The target is 4-oxalocrotonate tautomerase from Pseudomonadota bacteria. Its binding site spans two helices and their neighbouring loops, and the binder is a nanobody.

Target sequence: MPLVRIDLRKGKDAAFRRDVGKAVYEAMLSVGVPKDDRFQVISEHDAGNFLFDPDYLGIHRSDDLVIVQITWNEGRTLEQKKALYKAIAGGLSALGVRPEDVFINLVEVKKENWSFGNGVAQYAS

Starting nanobody: DVQLVESGGGLVQPGGSLRLSCAASGRTDSINSVGWFRQAPGKEREFIGAISFELDMTYYALSEKGRFTISRDNSKNTLYLQMNSLRPEDTAVYYCAAILRGSSISRYFKYWGQGTLVTVSS

Predicted starting complex, target first:
């Protein structure tokens, strides 16, 4: 079960934001995430609230930076993670986002760290 | 500026196939990606998919995967949409659109063709 956070600058229309969310979702399907597992929060930020190093590790970023954070259960291989990074970058590139402006962070958690509602840990029996 | 012209639309029976073409002209060397959209009567325009020239990767937003294939011919500045196993619900005006390299993504798909009608009917 993944939880996805997508953060970007204000100034993109709703169609773009929807398509970015869908591209990330379909990239996750390509690495084995179940079809019905989609939870996404898309947040727009004013310039003063969206601060980044424009050249970290020699990768030049612009104000079109899209930050994608995915929280999901541990257990995927490095090869699967690399495939995911490429699929996300590819999908977002088709929508006009330069690969240098695609910033991805994975947060791996144990199944016991989820409560999907009702105050219950559904994965911990 | 970029100009886009769709062709290949027409009447086809259910279960049939069509290949749509999108011919690009003008500043074609500045294209980042080209995509296909469709609009059925009384519905909002629907994004089908796009190809990124930089990564040479195809993205499909439409859940009709496996039936539709996007490809291109760089020598002719032409994008194709191969549609197979067509159904009456695929009846729509089909558009191609482009995103230019180096522009802010606030310009997204800005350059549009006039559309080509596909009718799927027995």
């Amino acid at each position: 079960m993944p939880l996805v956070r997508i953060d970007l600058r204000k100034g993109k229309d709703a169609a773009f934001r929807r398509d970015v969310g869908k591209a990330v979702y379909e990239a996750m399907l390509s690495v084995g995430v179940p079809k019905d597992d989609r939870f996404q929060v898309i947040s727009e930020h004013d310039a003063g609230n969206f601060l980044f190093d424009p050249d970290y590790l020699g990768i030049h970023r612009s104000d079109d930076l899209v930050i994608v954070q995915i929280t999901w259960n541990e257990g995927r291989t490095l090869e699967q993670k690399k495939a995911l990074y490429k699929a996300i970058a590819g999908g977002l590139s088709a929508l006009g986002v330069r690969p240098e402006d695609v910033f991805i962070n994975l947060v791996e958690v144990k199944k016991e760290n989820w409560s999907f509602g009702n105050g219950v840990a559904q994965y911990a029996s | 500026d970029v100009q886009l012209v769709e062709s290949g639309g027409g009447l086809v029976q259910p279960g049939g196939s069509l290949r749509l073409s999108c011919a690009a002209s003008g500043r074609t060397d500045s294209i980042n990606s080209v995509g296909w959209f469709r609009q059925a009567p009384g519905k909002e325009r629907e994004f089908i998919g796009a190809i990124s020239f930089e990564l040479d990767m195809t993205y499909y937003a439409l859940s009709e995967k496996g039936r539709f294939t996007i490809s291109r011919d760089n020598s002719k500045n032409t994008l194709y949409l191969q549609m197979n196993s067509l159904r009456p619900e695929d009846t729509a005006v089909y558009y191609c659109a482009a995103i230019l390299r180096g522009s802010s993504i606030s310009r997204y798909f800005k350059y549009w063709g006039q559309g080509t009608l596909v009718t799927v009917s027995s």

Residues are numbered sequentially along each chain, not by an antibody scheme. On the target, one helix presents F16, D19, K22, A23 and E26, and the other presents A87, G90, G91, S93, A94 and L95. Loops contribute K12, D13, D64 and G96 to P99. All structures and effects on binding described here are computed, not measured.

## Variant 1: M57L+Y108F

Binder M57, in CDR2, rests on target G90. Binder Y108, in CDR3, touches target A15, F16 and L95 and hydrogen-bonds to D19. Does M57L+Y108F weaken or strengthen the starting design's grip?

Prediction: It weakens it greatly. No reliable bound arrangement emerges. Losing the hydroxyl that bonds to D19 may contribute, but the two mutations cannot be separated.

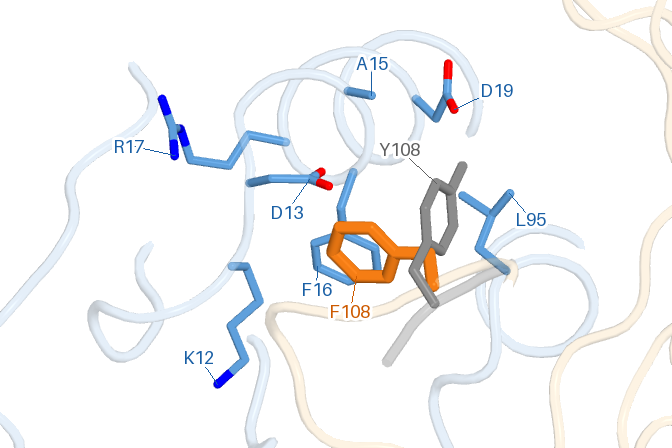
Y108F overlaid on the earlier pose, with the old side chain gray, the new one orange, and target residues including F16, D19 and L95 blue. These views use one predicted model apiece and draw its polar contacts as dashes; the text goes by what most predictions agree on, which may be fewer bonds.

## Variant 2: N32S

Binder N32, in CDR1, only grazes target S93 and G96. Does N32S retain, exceed or fall short of the binding of the running best, still the starting design?

Prediction: It exceeds it, and N32S is carried forward. S32 merely brushes G96. Elsewhere, binder L55 gains contact with target A89, and binder E54 no longer lies near the similarly charged target E100. The smaller residue may let the nanobody settle more favorably.

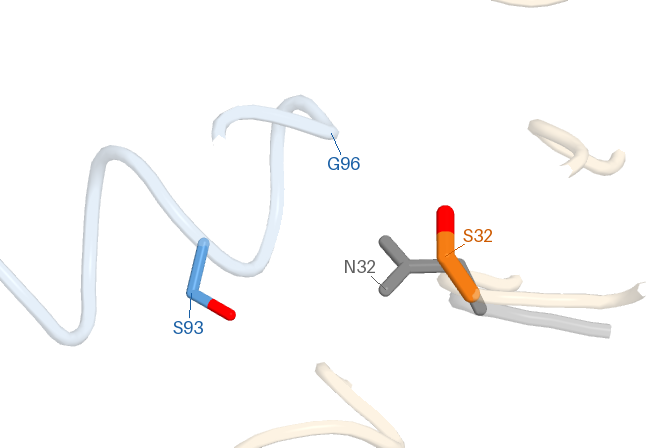
N32S beside target S93 and G96.

## Variant 3: S33D

Binder S33, in CDR1, sits against target A94 and hydrogen-bonds to its backbone. Should the S33D variant bind worse than the running best?

Prediction: Yes, far worse. The nanobody has no convincing placement. Aspartate is larger, charged and unable to donate serine's hydrogen bond, which probably makes it a poor neighbour for this helix end.

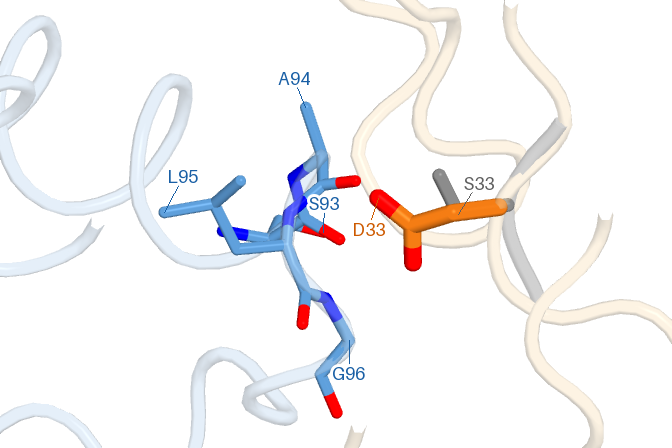
S33D overlaid on the earlier pose, near target S93, A94 and L95.

## Variant 4: I105H

Binder I105, in CDR3, lies against target K12, F16 and D64. Is the nanobody a worse binder after I105H?

Prediction: Yes, it binds much worse than the running best. No well-defined complex results. A flat, polar histidine plausibly fits less well beside F16 than the branched, nonpolar isoleucine.

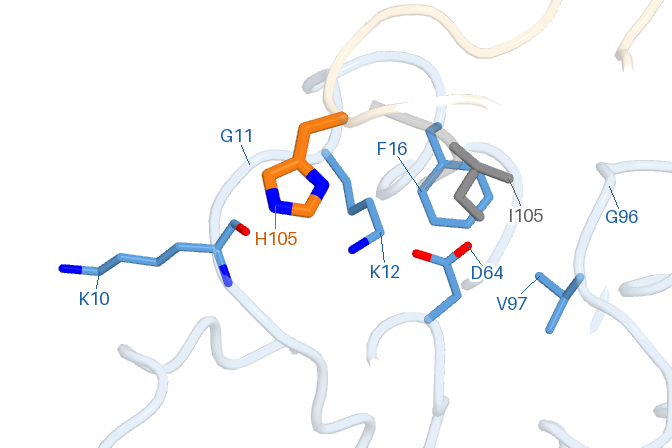
I105H overlaid on the earlier pose, among target K12, F16 and D64.

## Variant 5: I99E

Binder I99, in CDR3, covers target L95 and G96. Does I99E weaken or strengthen the grip?

Prediction: It weakens it sharply. The binding geometry becomes uncertain, probably because burying a carboxylate against leucine and glycine costs it water without providing a partner charge.

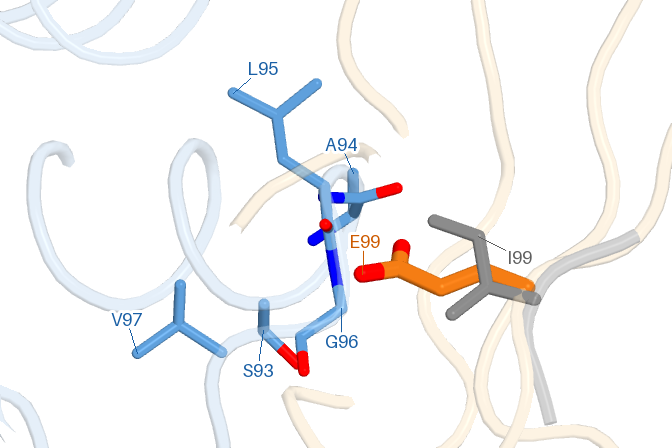
I99E overlaid on the earlier pose, by target L95 and G96.

## Variant 6: Y59R+Y108M

Binder Y59, in CDR2, meets target A23, E26 and G91, while binder Y108 contacts A15, F16 and L95 and bonds to D19. Does Y59R+Y108M match, exceed or fall short of the running best?

Prediction: It falls far short. No dependable docking is found. Removing two aromatic rings probably sacrifices packing across the helices, though neither mutation can be blamed individually.

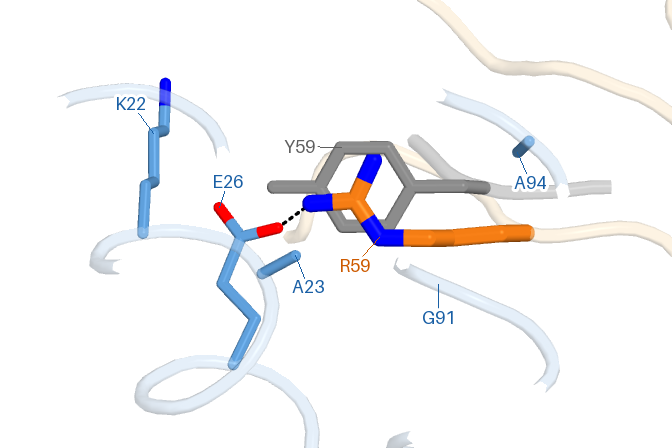
Y59R with target A23, E26 and G91.

## Variant 7: I99L

Binder I99 still rests on target L95 and G96. Should we expect I99L to bind worse than the running best?

Prediction: Yes, much worse. The model yields no trustworthy complex. Leucine matches isoleucine in size and nonpolar character, so side-chain shape appears to matter here.

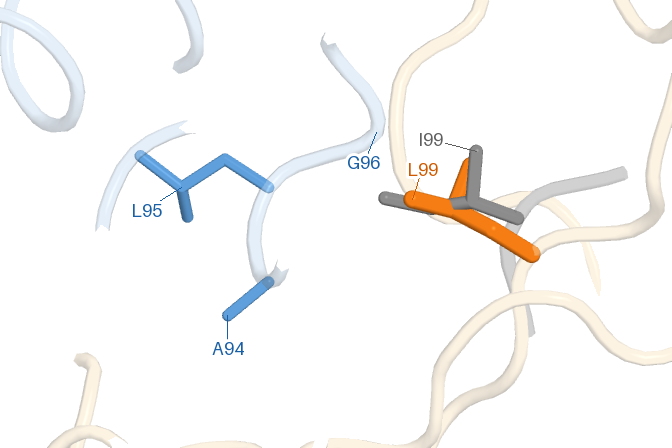
I99L next to target A94, L95 and G96.

## Variant 8: F109Y

Binder F109, in CDR3, makes only glancing contact with target A94. Is binding worse after F109Y?

Prediction: Yes, far worse. The nanobody lacks a clear position on the target. The slight original contact does not explain why one added hydroxyl costs so much.

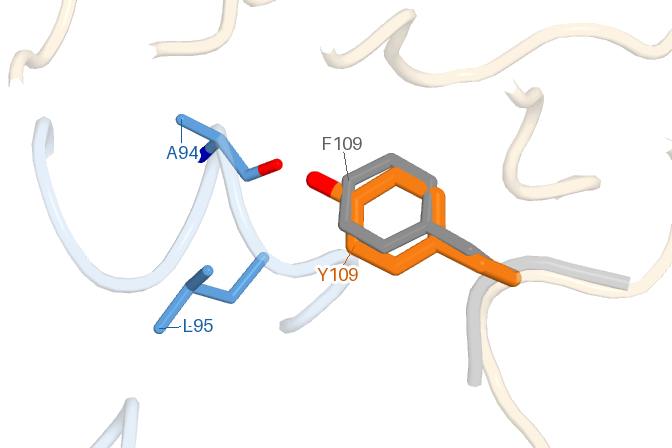
F109Y overlaid on the earlier pose, near target A94 and L95.

## Variant 9: M57Y

Binder M57 leans on target G90 alone. Does M57Y loosen or tighten the grip?

Prediction: It tightens it greatly, and M57Y joins N32S in the running best. Y57 keeps the G90 contact and also reaches target A87. These small residues leave a shallow helix face that probably suits a broad aromatic ring.

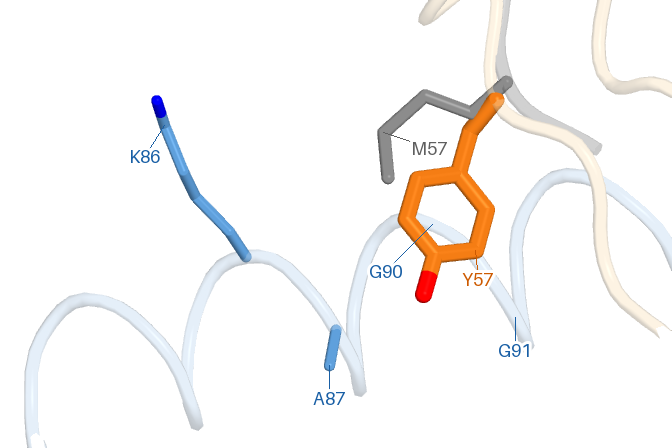
M57Y against target A87, G90 and G91.

## Variant 10: I99W+F109I

Binder I99 contacts target L95 and G96, and binder F109 skims A94 and L95. Does I99W+F109I retain, exceed or fall short of the binding of the running best?

Prediction: It falls short by a wide margin. W99 keeps both contacts and adds a hydrogen bond to the L95 backbone, while I109 has no lasting target contact. These contacts do not explain the loss, though either mutation might disturb the shape of CDR3.

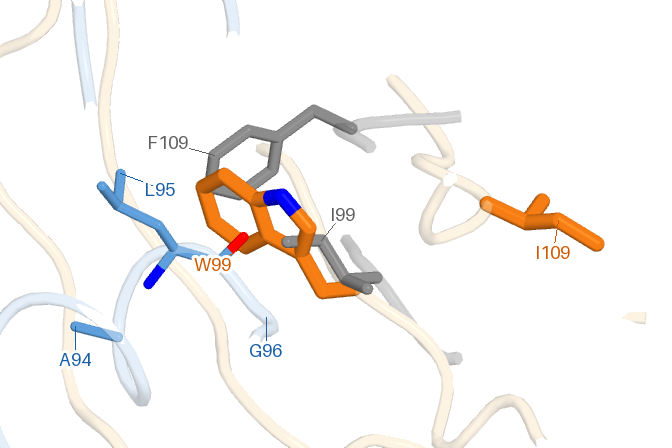
I99W+F109I with target A94, L95 and G96.

## Variant 11: S32F+R107K

Neither binder S32 nor binder R107, in CDR3, steadily touches the target in the running best. Should S32F+R107K bind worse?

Prediction: No, it should bind better, and both mutations are kept. F32 spreads over target S93, G96, V97 and R98, whereas K107 makes no stable contact. Ring packing where the helix gives way to a loop is a plausible reason, but neither mutation is tested alone.

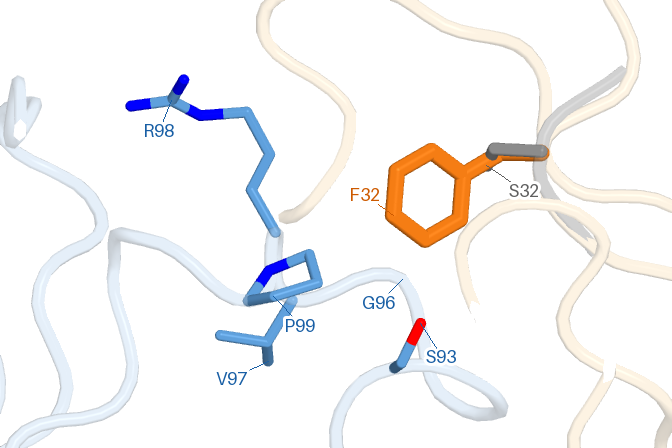
S32F beside target S93, G96, V97 and R98.

## Variant 12: Y108K

Binder Y108 touches target F16 and L95 and hydrogen-bonds to D19. Is the nanobody a worse binder after Y108K?

Prediction: Yes, it binds worse. K108 trades those contacts for a salt bridge with target D13. Binder Y59 gains target D19 and K22 but loses E26, G91 and its bond to A23, while binder L55 gains G90. The new interactions apparently cannot replace what tyrosine supplies.

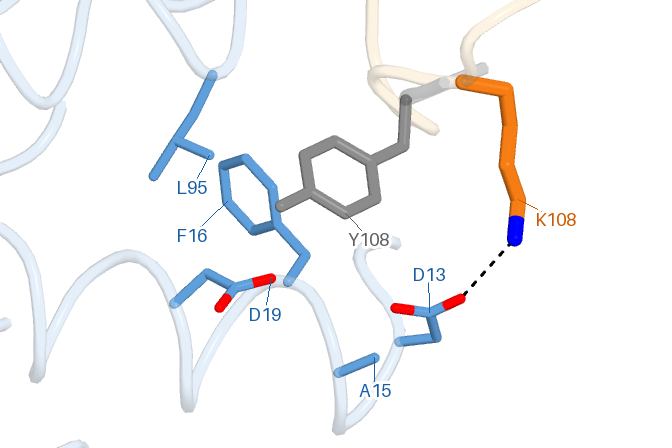
Y108K among target D13, F16, D19 and L95.

## Variant 13: Y59Q

Binder Y59 hydrogen-bonds to the backbone of target A23 and contacts A23, E26, G91, A94 and L95. Does Y59Q weaken or strengthen the grip?

Prediction: It weakens it. Q59 keeps only the packing against A23 and G91. Binder E54 also loses target P99, and binder A61 loses its backbone hydrogen bond to target K22. Glutamine seems too slender to fill the space between the helices.

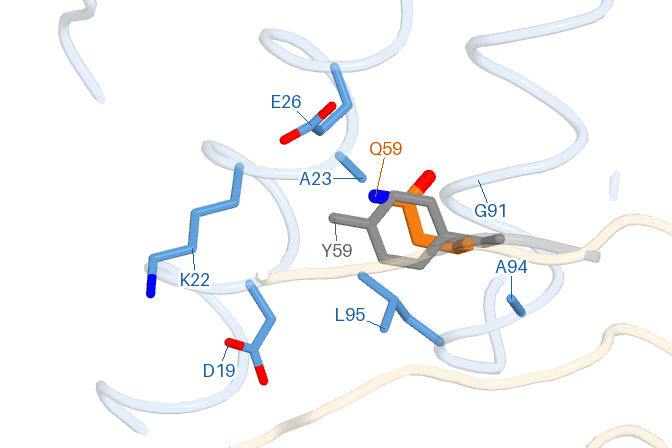
Y59Q with target A23, E26, G91, A94 and L95.

## Variant 14: F32S+A50F

Binder F32 covers target S93, G96, V97 and R98, and binder A50, in CDR2, abuts A94. Does F32S+A50F match, exceed or fall short of the running best?

Prediction: It falls far short. No credible bound structure emerges. Earlier designs accommodate S32, so crowding between F50 and target A94 is a reasonable suspicion, although the paired change cannot establish it.

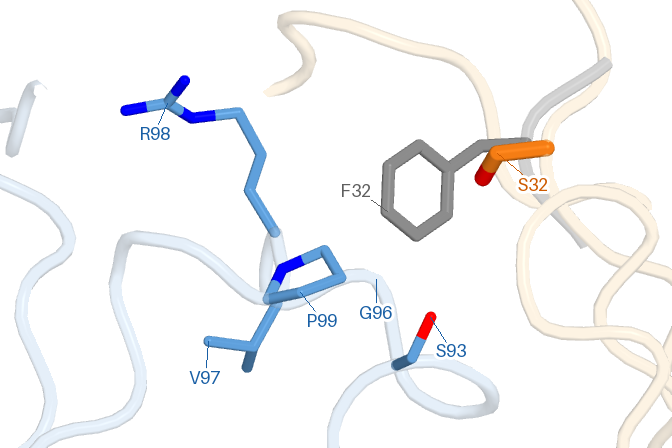
F32S overlaid on the earlier pose, near target S93, G96, V97 and R98.

## Variant 15: Y108V

Binder Y108 still engages target F16, D19 and L95. Would Y108V bind worse than the running best?

Prediction: Yes, worse. V108 makes no persistent target contact. Binder Y59 loses target A94 and its bond to A23, and binder I99 loses L95. Valine is probably too short to reach the target, and tyrosine may also help position neighbouring contacts.

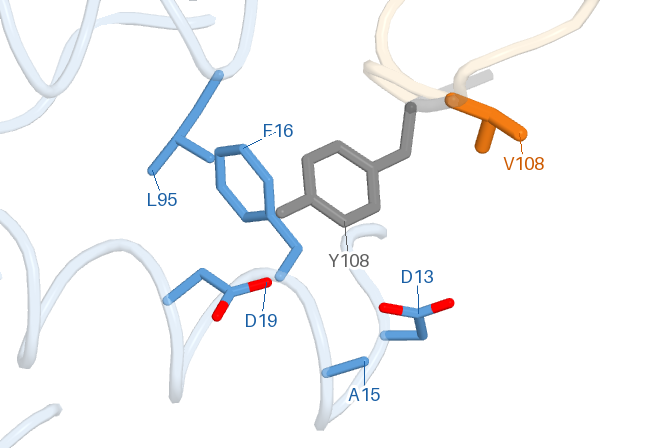
Y108V with target F16, D19 and L95.

## Variant 16: F32Y

Binder F32 lies across target S93, G96, V97 and R98. Is binding worse after F32Y?

Prediction: No, it is about the same, and the running best keeps F32. Y32 touches S93 and G96 and hydrogen-bonds to S93 and the V97 backbone. Packing against V97 and R98 disappears, as does binder L55's contact with target A89, so gains and losses may cancel.

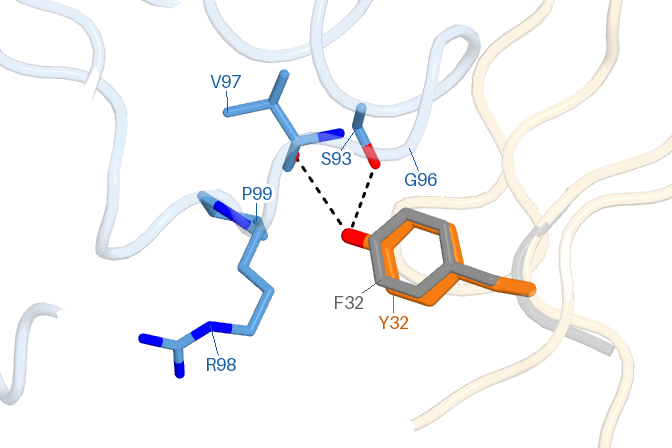
F32Y beside target S93, G96 and V97.

## What the target favors

The best design overall is variant 11, which carries N32F+M57Y+R107K relative to the start and is predicted to bind far better than that design.

Final sequence: DVQLVESGGGLVQPGGSLRLSCAASGRTDSIFSVGWFRQAPGKEREFIGAISFELDYTYYALSEKGRFTISRDNSKNTLYLQMNSLRPEDTAVYYCAAILRGSSISKYFKYWGQGTLVTVSS

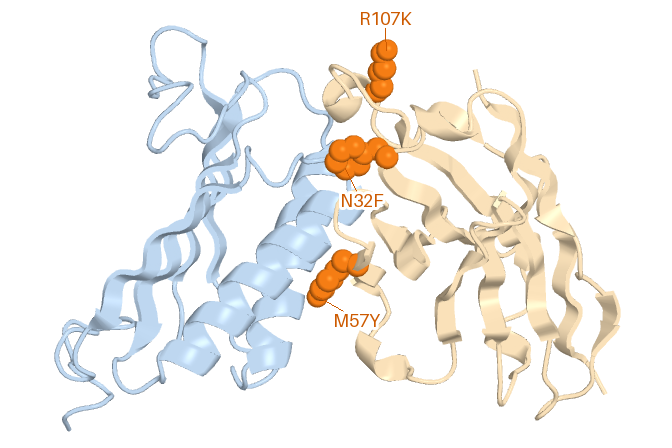
The whole final complex, with the target pale blue, the binder pale orange and side chains that differ from the start as orange spheres.

The predictions favor aromatic rings around a closely fitted centre at target S93 to G96. Binder Y57 suits the shallow face of target A87, G90 and G91. Binder Y59 bridges the helices, and Y108 combines packing against target F16 and L95 with a hydrogen bond to D19. At binder position 32, phenylalanine and tyrosine serve about equally, while the contribution of K107 remains unresolved.

Next to target A94, the predictions favor keeping the binder's small S33 and probably A50. In CDR3, they favor isoleucine at 99 and 105 and phenylalanine at 109. They disfavor acidic residues at 33 or 99, histidine at 105, and the nonaromatic replacements tried at 59 and 108. Even conservative changes such as I99L and F109Y carry large predicted costs, and a new hydrogen bond or salt bridge need not help when it displaces existing packing.